# Nanobody edits against a mycobacterial RNase A-like domain

The target was an RNase A-like domain-containing protein from Mycobacteriaceae.

Target sequence: MERHVGQTLEDLSARLETTRLPAASSFDTIDEAAAAVSTTLQRNSQVIDEWLANGAVRYLELDAPFNGGAVLERGSAQAVAGTGARVVLKGDGNGGWLVLTGFPTP

Starting nanobody, numbered sequentially along the chain: QVQLVESGGGLVRTGGSLRLSCAASGSVENTNSMKWYRQAPGLQREWIATIYGSGFVQYASSVEGRFTGSRENEETVYLYLNNLEPEDTAVYYCEVFDVDDEGTYWGQGTQVTVSS

Here is the predicted structure of the unmutated complex.
């Protein structure tokens, strides 16, 4: 989550230069990130329940509508506001889950 | 890394049907869902459906009832396009998220053209 909160255009640009990612993104604040994560989990409760019932194998990525943050696409000179959020879950080994990461999406 | 290949597009008349396929290869163990998007000329990509590892499918309201997604296995999903209309004309893409590098990967897409 630290990589996805409060990052500047310079930070996002540096991330693209050191990776092969098609985009780099960040929420504006911790409060915005927490709200986006909470909303994404709430909207996808059925998918989470199904995944847990099947043993929480691999990772689970979830998406929800979200307007905000900053998304810098590879090749672009400017970041734009995200139109979605993605949250990634991992099983905790005890029948539950934990949030691995979350970020705005284009 | 995961690589994706979409196929099954073509030219069809209004009211027709097509089946699109998306085949993944490589490190599929780092993925869960496979998503379908489409992009018409001059427009932004539009999310169509998400097919989760379990086979559960979520749809965009614009296609619900006409399109059906299904999963054959960890590597292959389908999108059945029914009652096609000219506004469904687009390049259709599948997408995966790789949790290991946090990257989103797309195939080259498959063209669907619906004639009146």
């Amino acid at each position: 989550m630290e990589r996805h909160v409060g990052q500047t255009l310079e930070d996002l640009s540096a991330r693209l230069e050191t990776t092969r990612l098609p985009a780099a993104s960040s929420f504006d604040t911790i409060d915005e990130a927490a709200a986006a994560v909470s909303t994404t989990l709430q909207r996808n409760s059925q998918v989470i329940d199904e995944w847990l019932a099947n043993g929480a194998v691999r990772y689970l990525e979830l998406d929800a509508p979200f307007n905000g943050g900053a998304v810098l696409e590879r090749g672009s000179a400017q970041a734009v506001a995200g139109t979605g959020a993605r949250v990634v879950l991992k099983g905790d080994g005890n029948g539950g889950w934990l949030v691995l990461t979350g970020f705005p999406t284009p | 890394q995961v690589q994706l290949v979409e196929s099954g597009g073509g030219l069809v008349r209004t009211g027709g049907s097509l089946r699109l396929s998306c085949a993944a290869s490589g490190s599929v163990e780092n993925t869960n869902s496979m998503k379908w998007y489409r992009q018409a000329p001059g427009l932004q990509r539009e999310w169509i459906a998400t097919i989760y590892g379990s086979g559960f499918v979520q749809y965009a309201s614009s296609v619900e009832g006409r399109f059906t997604g299904s999963r054959e296995n960890e590597e292959t999903v389908y999108l059945y396009l029914n009652n096609l209309e000219p506004e469904d004309t687009a390049v259709y893409y599948c997408e995966v998220f790789d949790v290991d590098d946090e990257g989103t990967y797309w195939g080259q897409g498959t063209q669907v053209t619906v004639s009146s």

Every structure and outcome below reflects how a computational model saw the interface, and none was measured in a laboratory.

## The CDR3 contacts

The first mutant combined F97→R and D101→S in the binder's CDR3, and predicted binding was greatly reduced. F97 had rested against target E61, R86, V88 and F103, while D101 only grazed target L21. The mutant could not be placed reliably. An arginine beside target R86 may have been repelled, although neither edit was tested alone.

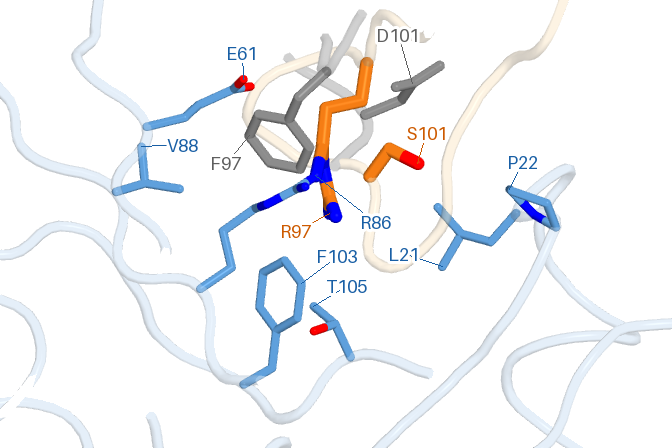
F97→R and D101→S near target L21, E61, R86, V88 and F103, with old side chains in gray, new ones in orange and target residues in blue. Each close-up shows one of several predicted models, with close polar atoms joined by dashes; the text follows the consensus of the predictions, so the two can differ.

Pairing E102→Y with T104→R, also in CDR3, was predicted to diminish binding. E102 had formed a salt bridge with target R3 and a hydrogen bond with target H4, and T104 had hydrogen-bonded to target R86. No dependable complex emerged. Removing an acid and adding a base plausibly made the loop a poorer match for these arginines.

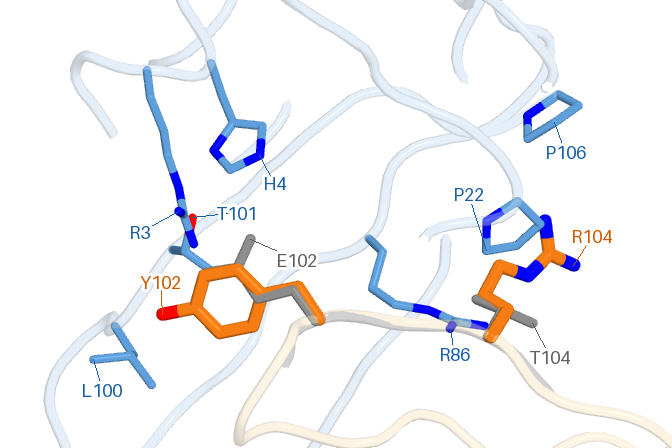
E102→Y and T104→R near target R3, H4 and R86.

With E95→I and F97→D in CDR3, the nanobody was far less likely to bind, by the model. The edits removed the salt bridge from E95 to target R86 along with the aromatic ring at 97, and the docking became uncertain. Aspartate may have sat poorly near target E61, but its effect could not be separated from that of the isoleucine.

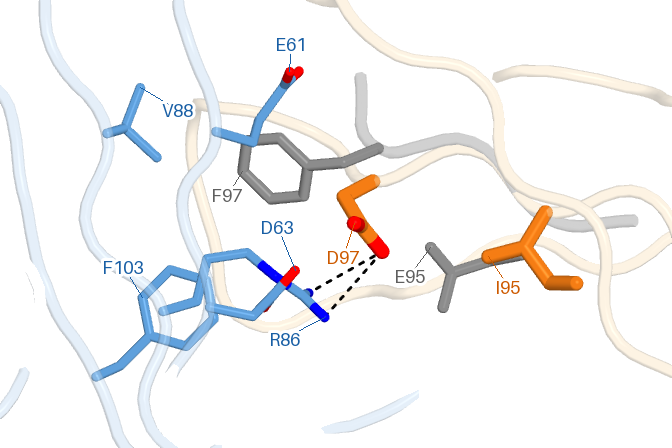
E95→I and F97→D near target E61, D63, R86, V88 and F103.

The CDR3 edit V99→Y left predicted binding essentially unchanged. Tyrosine kept the valine's contact with target Y59 and extended to target V88, while binder E102 settled against target F103. The site apparently had room for a ring but gained little from it. The starting design remained the parent sequence.

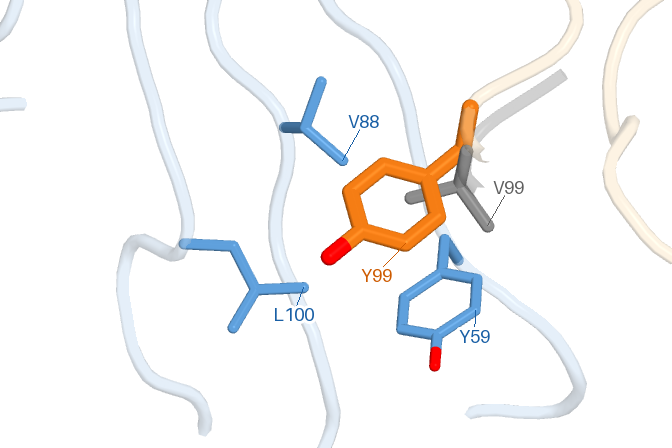
V99→Y beside target Y59, V88 and L100.

## Positions across the three loops

Y52→K, in CDR2, also left predicted binding about the same. Tyrosine had lain against the hydrophobic target residues V47 and L60, whereas lysine found no lasting partner. The nanobody shifted, and binder F56 left target Q46 and V47. New contacts, including binder N32 with target R58 and the binder D101 backbone with target R3, may have compensated. The edit was not retained.

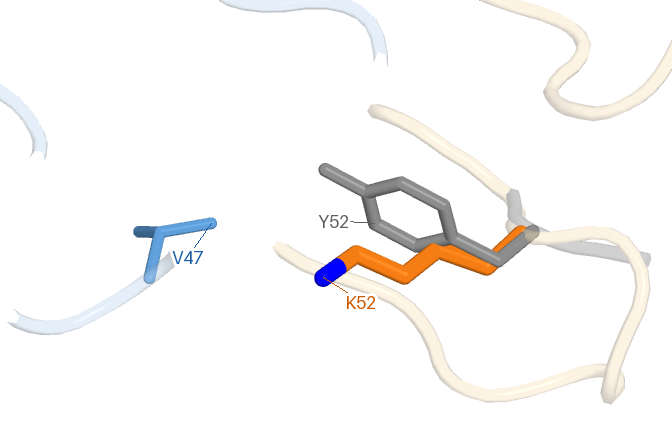
Y52→K near target V47, with the parent superposed on the mutant's pose.

A mutant carrying Q58→F in CDR2 and F97→E in CDR3 was predicted to diminish binding sharply. Binder Q58 had only brushed target N44 and V47, while F97 had been well engaged. The model found no trustworthy arrangement for the complex. Placing an acid next to target E61 was a plausible cause, though a contribution from Q58→F could not be excluded.

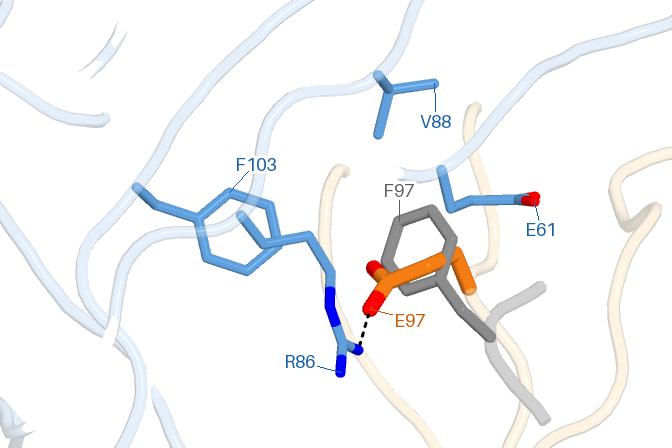
F97→E among target E61, R86, V88 and F103.

After S33→G in CDR1, predicted binding was largely unchanged. Serine had hydrogen-bonded to target E61 through its side chain and backbone, and glycine made only faint contact there. Neighboring binder N32 replaced its hydrogen bond to the backbone of target Y59 with one running between the two backbones. The loop seemed able to rearrange without the serine, and the parent sequence was kept.

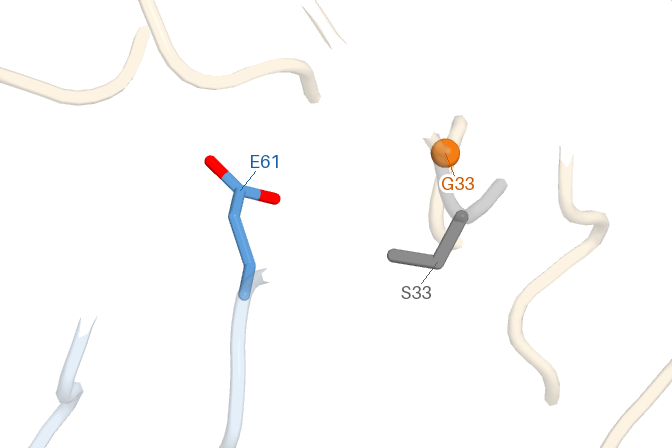
S33→G beside target E61.

The conservative CDR3 edit F97→Y made no appreciable difference to predicted binding. The ring still lay against target E61, V88 and F103, but no longer against R86, and binder E102 lost its hydrogen bond to target H4. The added hydroxyl seemed to be tolerated without finding a useful partner, and the edit was not adopted.

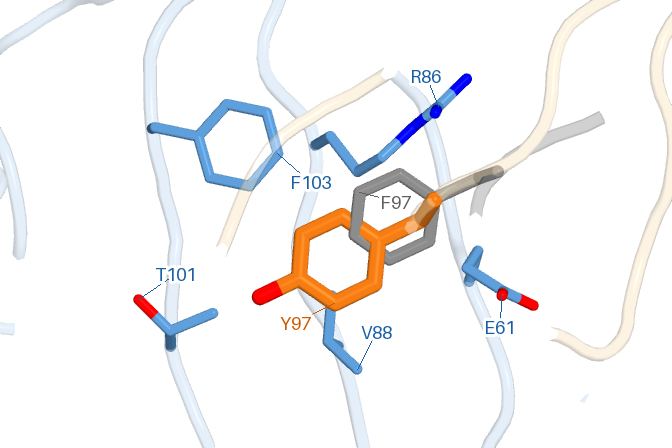
F97→Y among target E61, R86, V88 and F103.

When S33→P in CDR1 was combined with F56→L in CDR2, predicted binding was improved. Proline rested on target E61 in place of the serine's hydrogen bonds, and leucine kept target V47 while giving up Q46. Target E61 also gained a backbone-to-backbone hydrogen bond with binder N32 and a salt bridge with binder K35, although binder E95 lost its salt bridge to target R86. Proline may have steadied CDR1 against the target strand, but the credit could not be divided between the edits. Both entered the parent sequence.

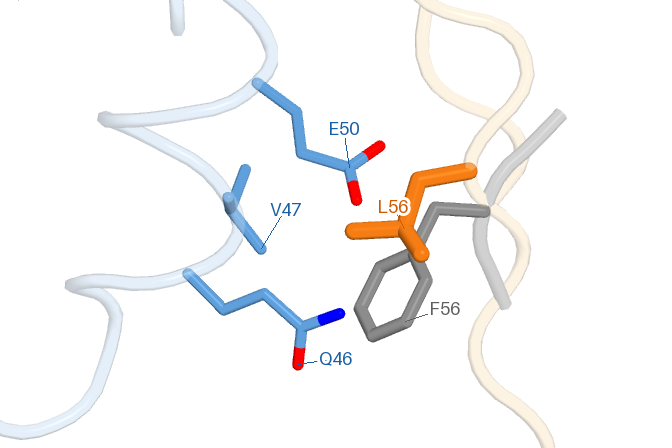
F56→L near target Q46, V47 and E50.

On this new parent sequence, the CDR3 edit T104→P was predicted to boost binding. The threonine's hydrogen bond to target R86 gave way to nonpolar contact with target P22. Binder E95 recovered its salt bridge to target R86, despite also nearing the like-charged target E61, and binder N30 met target Y59. Proline may have helped both by fitting against the target loop and by restraining CDR3. It was carried forward.

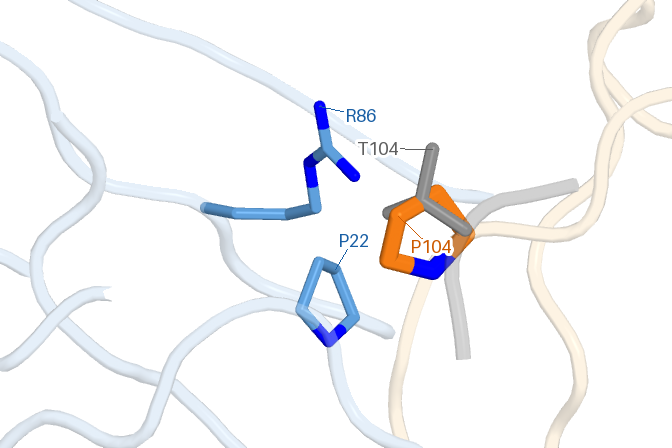
T104→P near target P22 and R86.

## CDR1 and the CDR2 edge

The mutant with P33→A in CDR1 and Y52→R in CDR2 was much less likely to bind, by the model. Alanine hydrogen-bonded to target E61 through its backbone, and arginine kept contact with target V47 and L60 while reaching the E61 backbone. However, target E61 lost its backbone pairing with binder N32 and its salt bridge with binder K35, and binder N30 left target Y59. The new bonds apparently did not make up for these losses, which could have come from either edit.

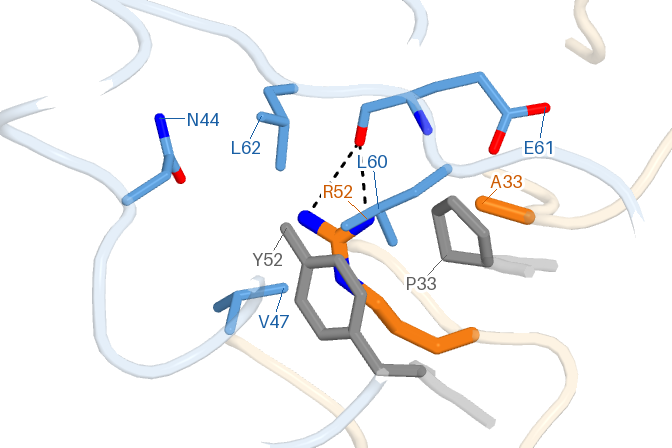
P33→A and Y52→R near target V47, L60 and E61.

N30→G, in CDR1, strongly reduced predicted binding. Asparagine had leaned on target Y59, and glycine kept no stable contact. The losses spread to the backbone bond between binder N32 and target E61, the hydrogen bond from binder S54 to target E50, and the contact of binder P104 with target P22. A more flexible CDR1 may have unsettled the wider interface.

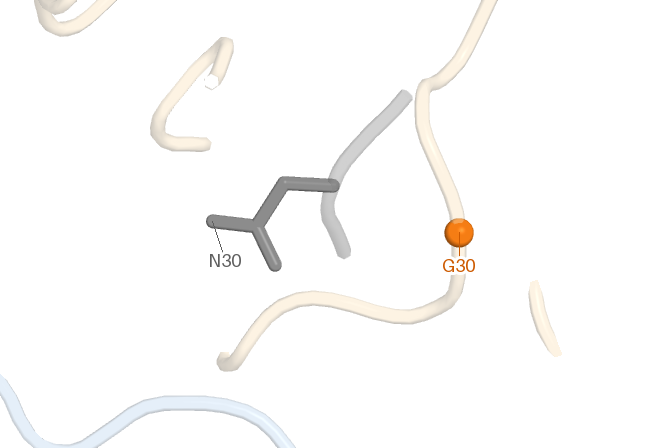
N30→G with the parent superposed on the mutant's pose, and no target residue near enough to be drawn.

The CDR2 edit S54→Y was predicted to diminish binding. Serine had sat against target E50 and hydrogen-bonded to it, whereas tyrosine lay against target W51 and N54 on the same helix. The backbones of binder D101 and E102 gained hydrogen bonds to target R15. Even so, a small hydroxyl side chain at E50 appeared to suit the helix better than a bulky ring.

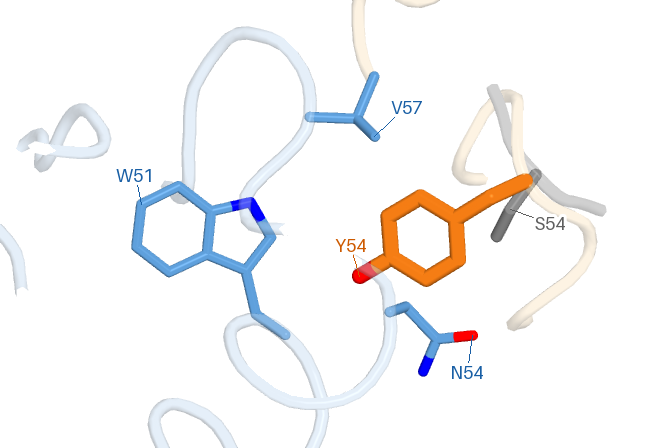
S54→Y near target W51, N54 and V57, with the parent superposed on the mutant's pose.

With N32→S in CDR1 and D101→K in CDR3, predicted binding was severely reduced. N32 had paired its backbone with that of target E61, and D101 had touched target L21. The mutant's position on the target was unresolved. Serine can make the same backbone bond, so the old contacts did not readily explain the result. Altered loop shape and the charge reversal both remained possible causes.

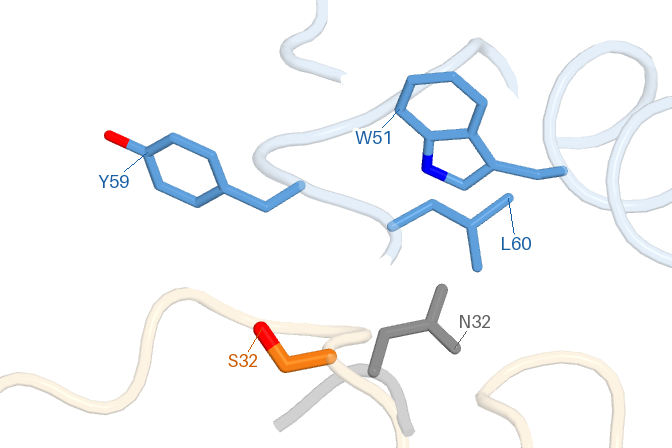
N32→S near target W51, Y59 and L60, with the mutant superposed on the parent's pose.

L56→K, in CDR2, made the nanobody far less likely to bind, by the model. Leucine had covered target V47, but lysine only skimmed target N54. The nanobody moved, binder P33 slid from target E61 to Y59, and the backbone pairing of binder N32 with target E61 broke. A charged side chain was probably a poor substitute for hydrophobic contact at this spot.

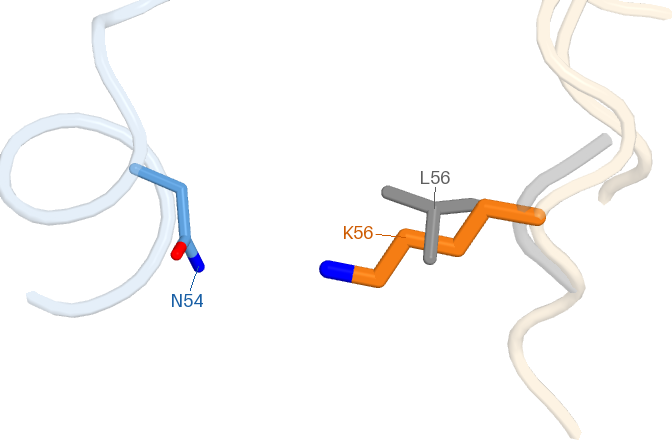
L56→K near target N54, with the parent superposed on the mutant's pose.

## Side chains facing target E61 and V47

The CDR3 edit F97→Q improved predicted binding. Glutamine gave up the ring's contacts with target V88 and F103, stayed against target E61, and both touched and hydrogen-bonded to target R86. Binder N32 also regained its hydrogen bond to the backbone of target Y59. A neutral amide probably suited a site between an acid and a base, since it could hydrogen-bond without being repelled by either. The edit joined the parent sequence.

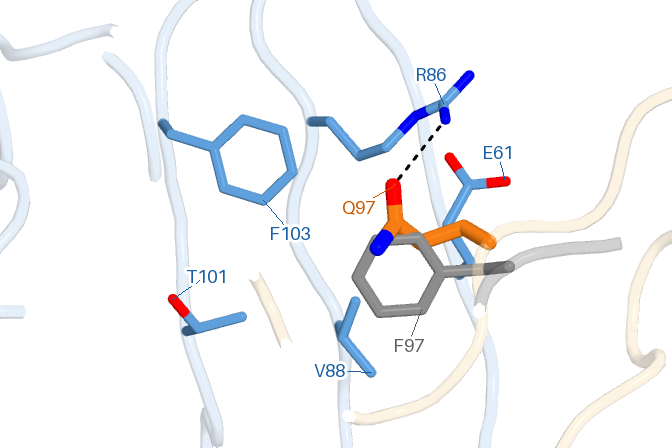
F97→Q among target E61, R86, V88 and F103.

With Y52→W in CDR2, predicted binding was reduced. Tryptophan kept the tyrosine's contacts with target V47 and L60 and added L62. However, binder L56 lost its hold on target V47 and E50, and binder N32 lost its hydrogen bond to target Y59. The larger ring seemed to gain its extra contact by displacing its neighbors.

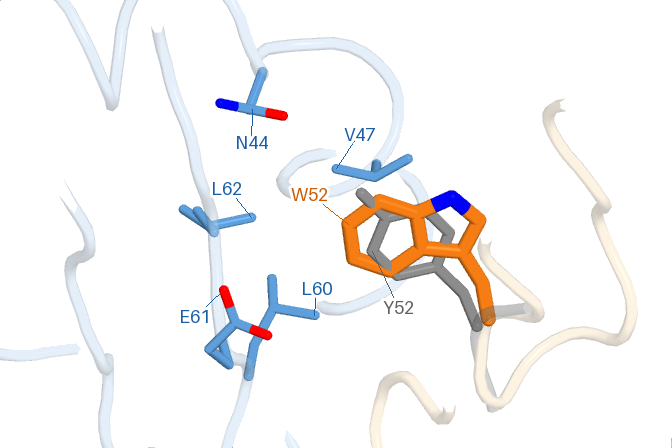
Y52→W near target V47, L60 and L62.

P33→A, now alone in CDR1, was predicted to diminish binding greatly. Proline had rested on target E61, and with alanine the model could not settle on a complex. The substitution was therefore damaging without Y52→R. Because serine and glycine had performed alike in the starting design, the later parent sequence may have come to rely on a loop shape set by proline.

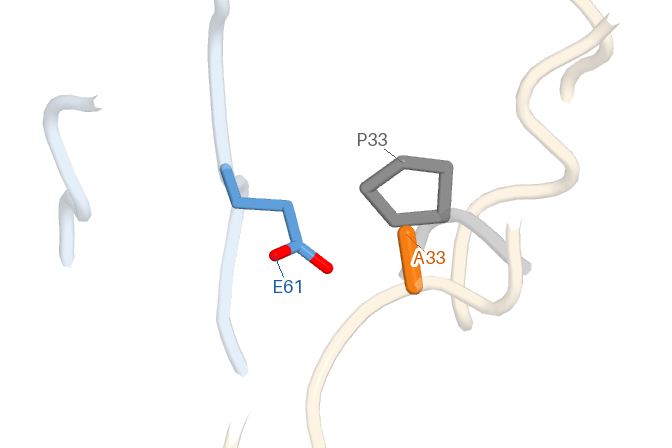
P33→A beside target E61.

The CDR2 mutant L56→W was less likely to bind, by the model. Tryptophan retained target V47 but not the leucine's contact with target E50, and binder N32 again lost its hydrogen bond to target Y59. The bulky ring probably fitted the helix less closely than leucine did. The parent sequence was kept.

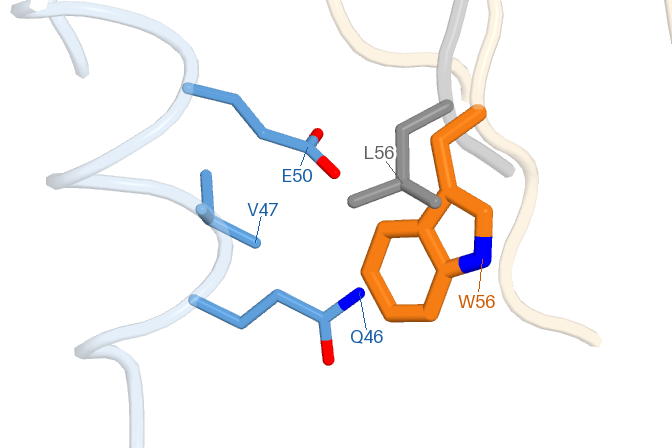
L56→W near target Q46, V47 and E50.

## What the predictions favor

The best design overall carried S33→P, F56→L, F97→Q and T104→P. Its interface was modelled with confidence, and its predicted binding was greatly improved over the start.

Final nanobody: QVQLVESGGGLVRTGGSLRLSCAASGSVENTNPMKWYRQAPGLQREWIATIYGSGLVQYASSVEGRFTGSRENEETVYLYLNNLEPEDTAVYYCEVQDVDDEGPYWGQGTQVTVSS

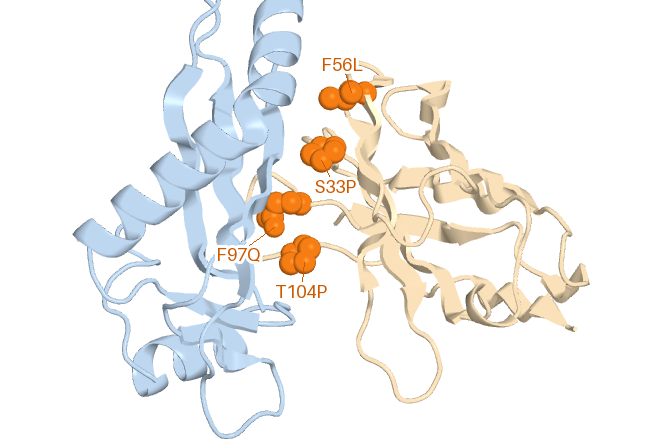
The final complex, with the target in pale blue, the binder in pale orange and the side chains that differ from the start as orange spheres.

Along the target strand from Y59 to D63, the predictions favored a firmly shaped CDR1. Binder N30 lay against target Y59, binder N32 hydrogen-bonded to the strand's backbone, and binder P33 rested on target E61. Binder K35 formed salt bridges with target E61 and D63. Glycine at 30 and alanine in place of P33 were both strongly disfavored.

At the target helix bearing V47 and E50, the predictions favored moderately sized side chains in CDR2: tyrosine at 52 against target V47 and L60, a small hydrogen-bonding serine at 54, and a hydrophobic leucine at 56. Tryptophan at 52 or 56, tyrosine at 54 and especially lysine at 56 reduced predicted binding, although lysine at 52 was tolerated in the starting design.

Around target R86, the predictions favored a neutral glutamine at binder position 97, alongside the salt bridge from binder E95. Every mutant with a charge at 97 fared much worse, though each carried a second edit. Elsewhere in CDR3, position 99 accepted valine or tyrosine against target Y59, and proline was preferred to threonine at 104, although its contact with target P22 was not evident in the final model. Overall, the predictions favored preserving the backbone pairing with the target strand and avoiding bulk that gained one contact at the expense of its neighbors.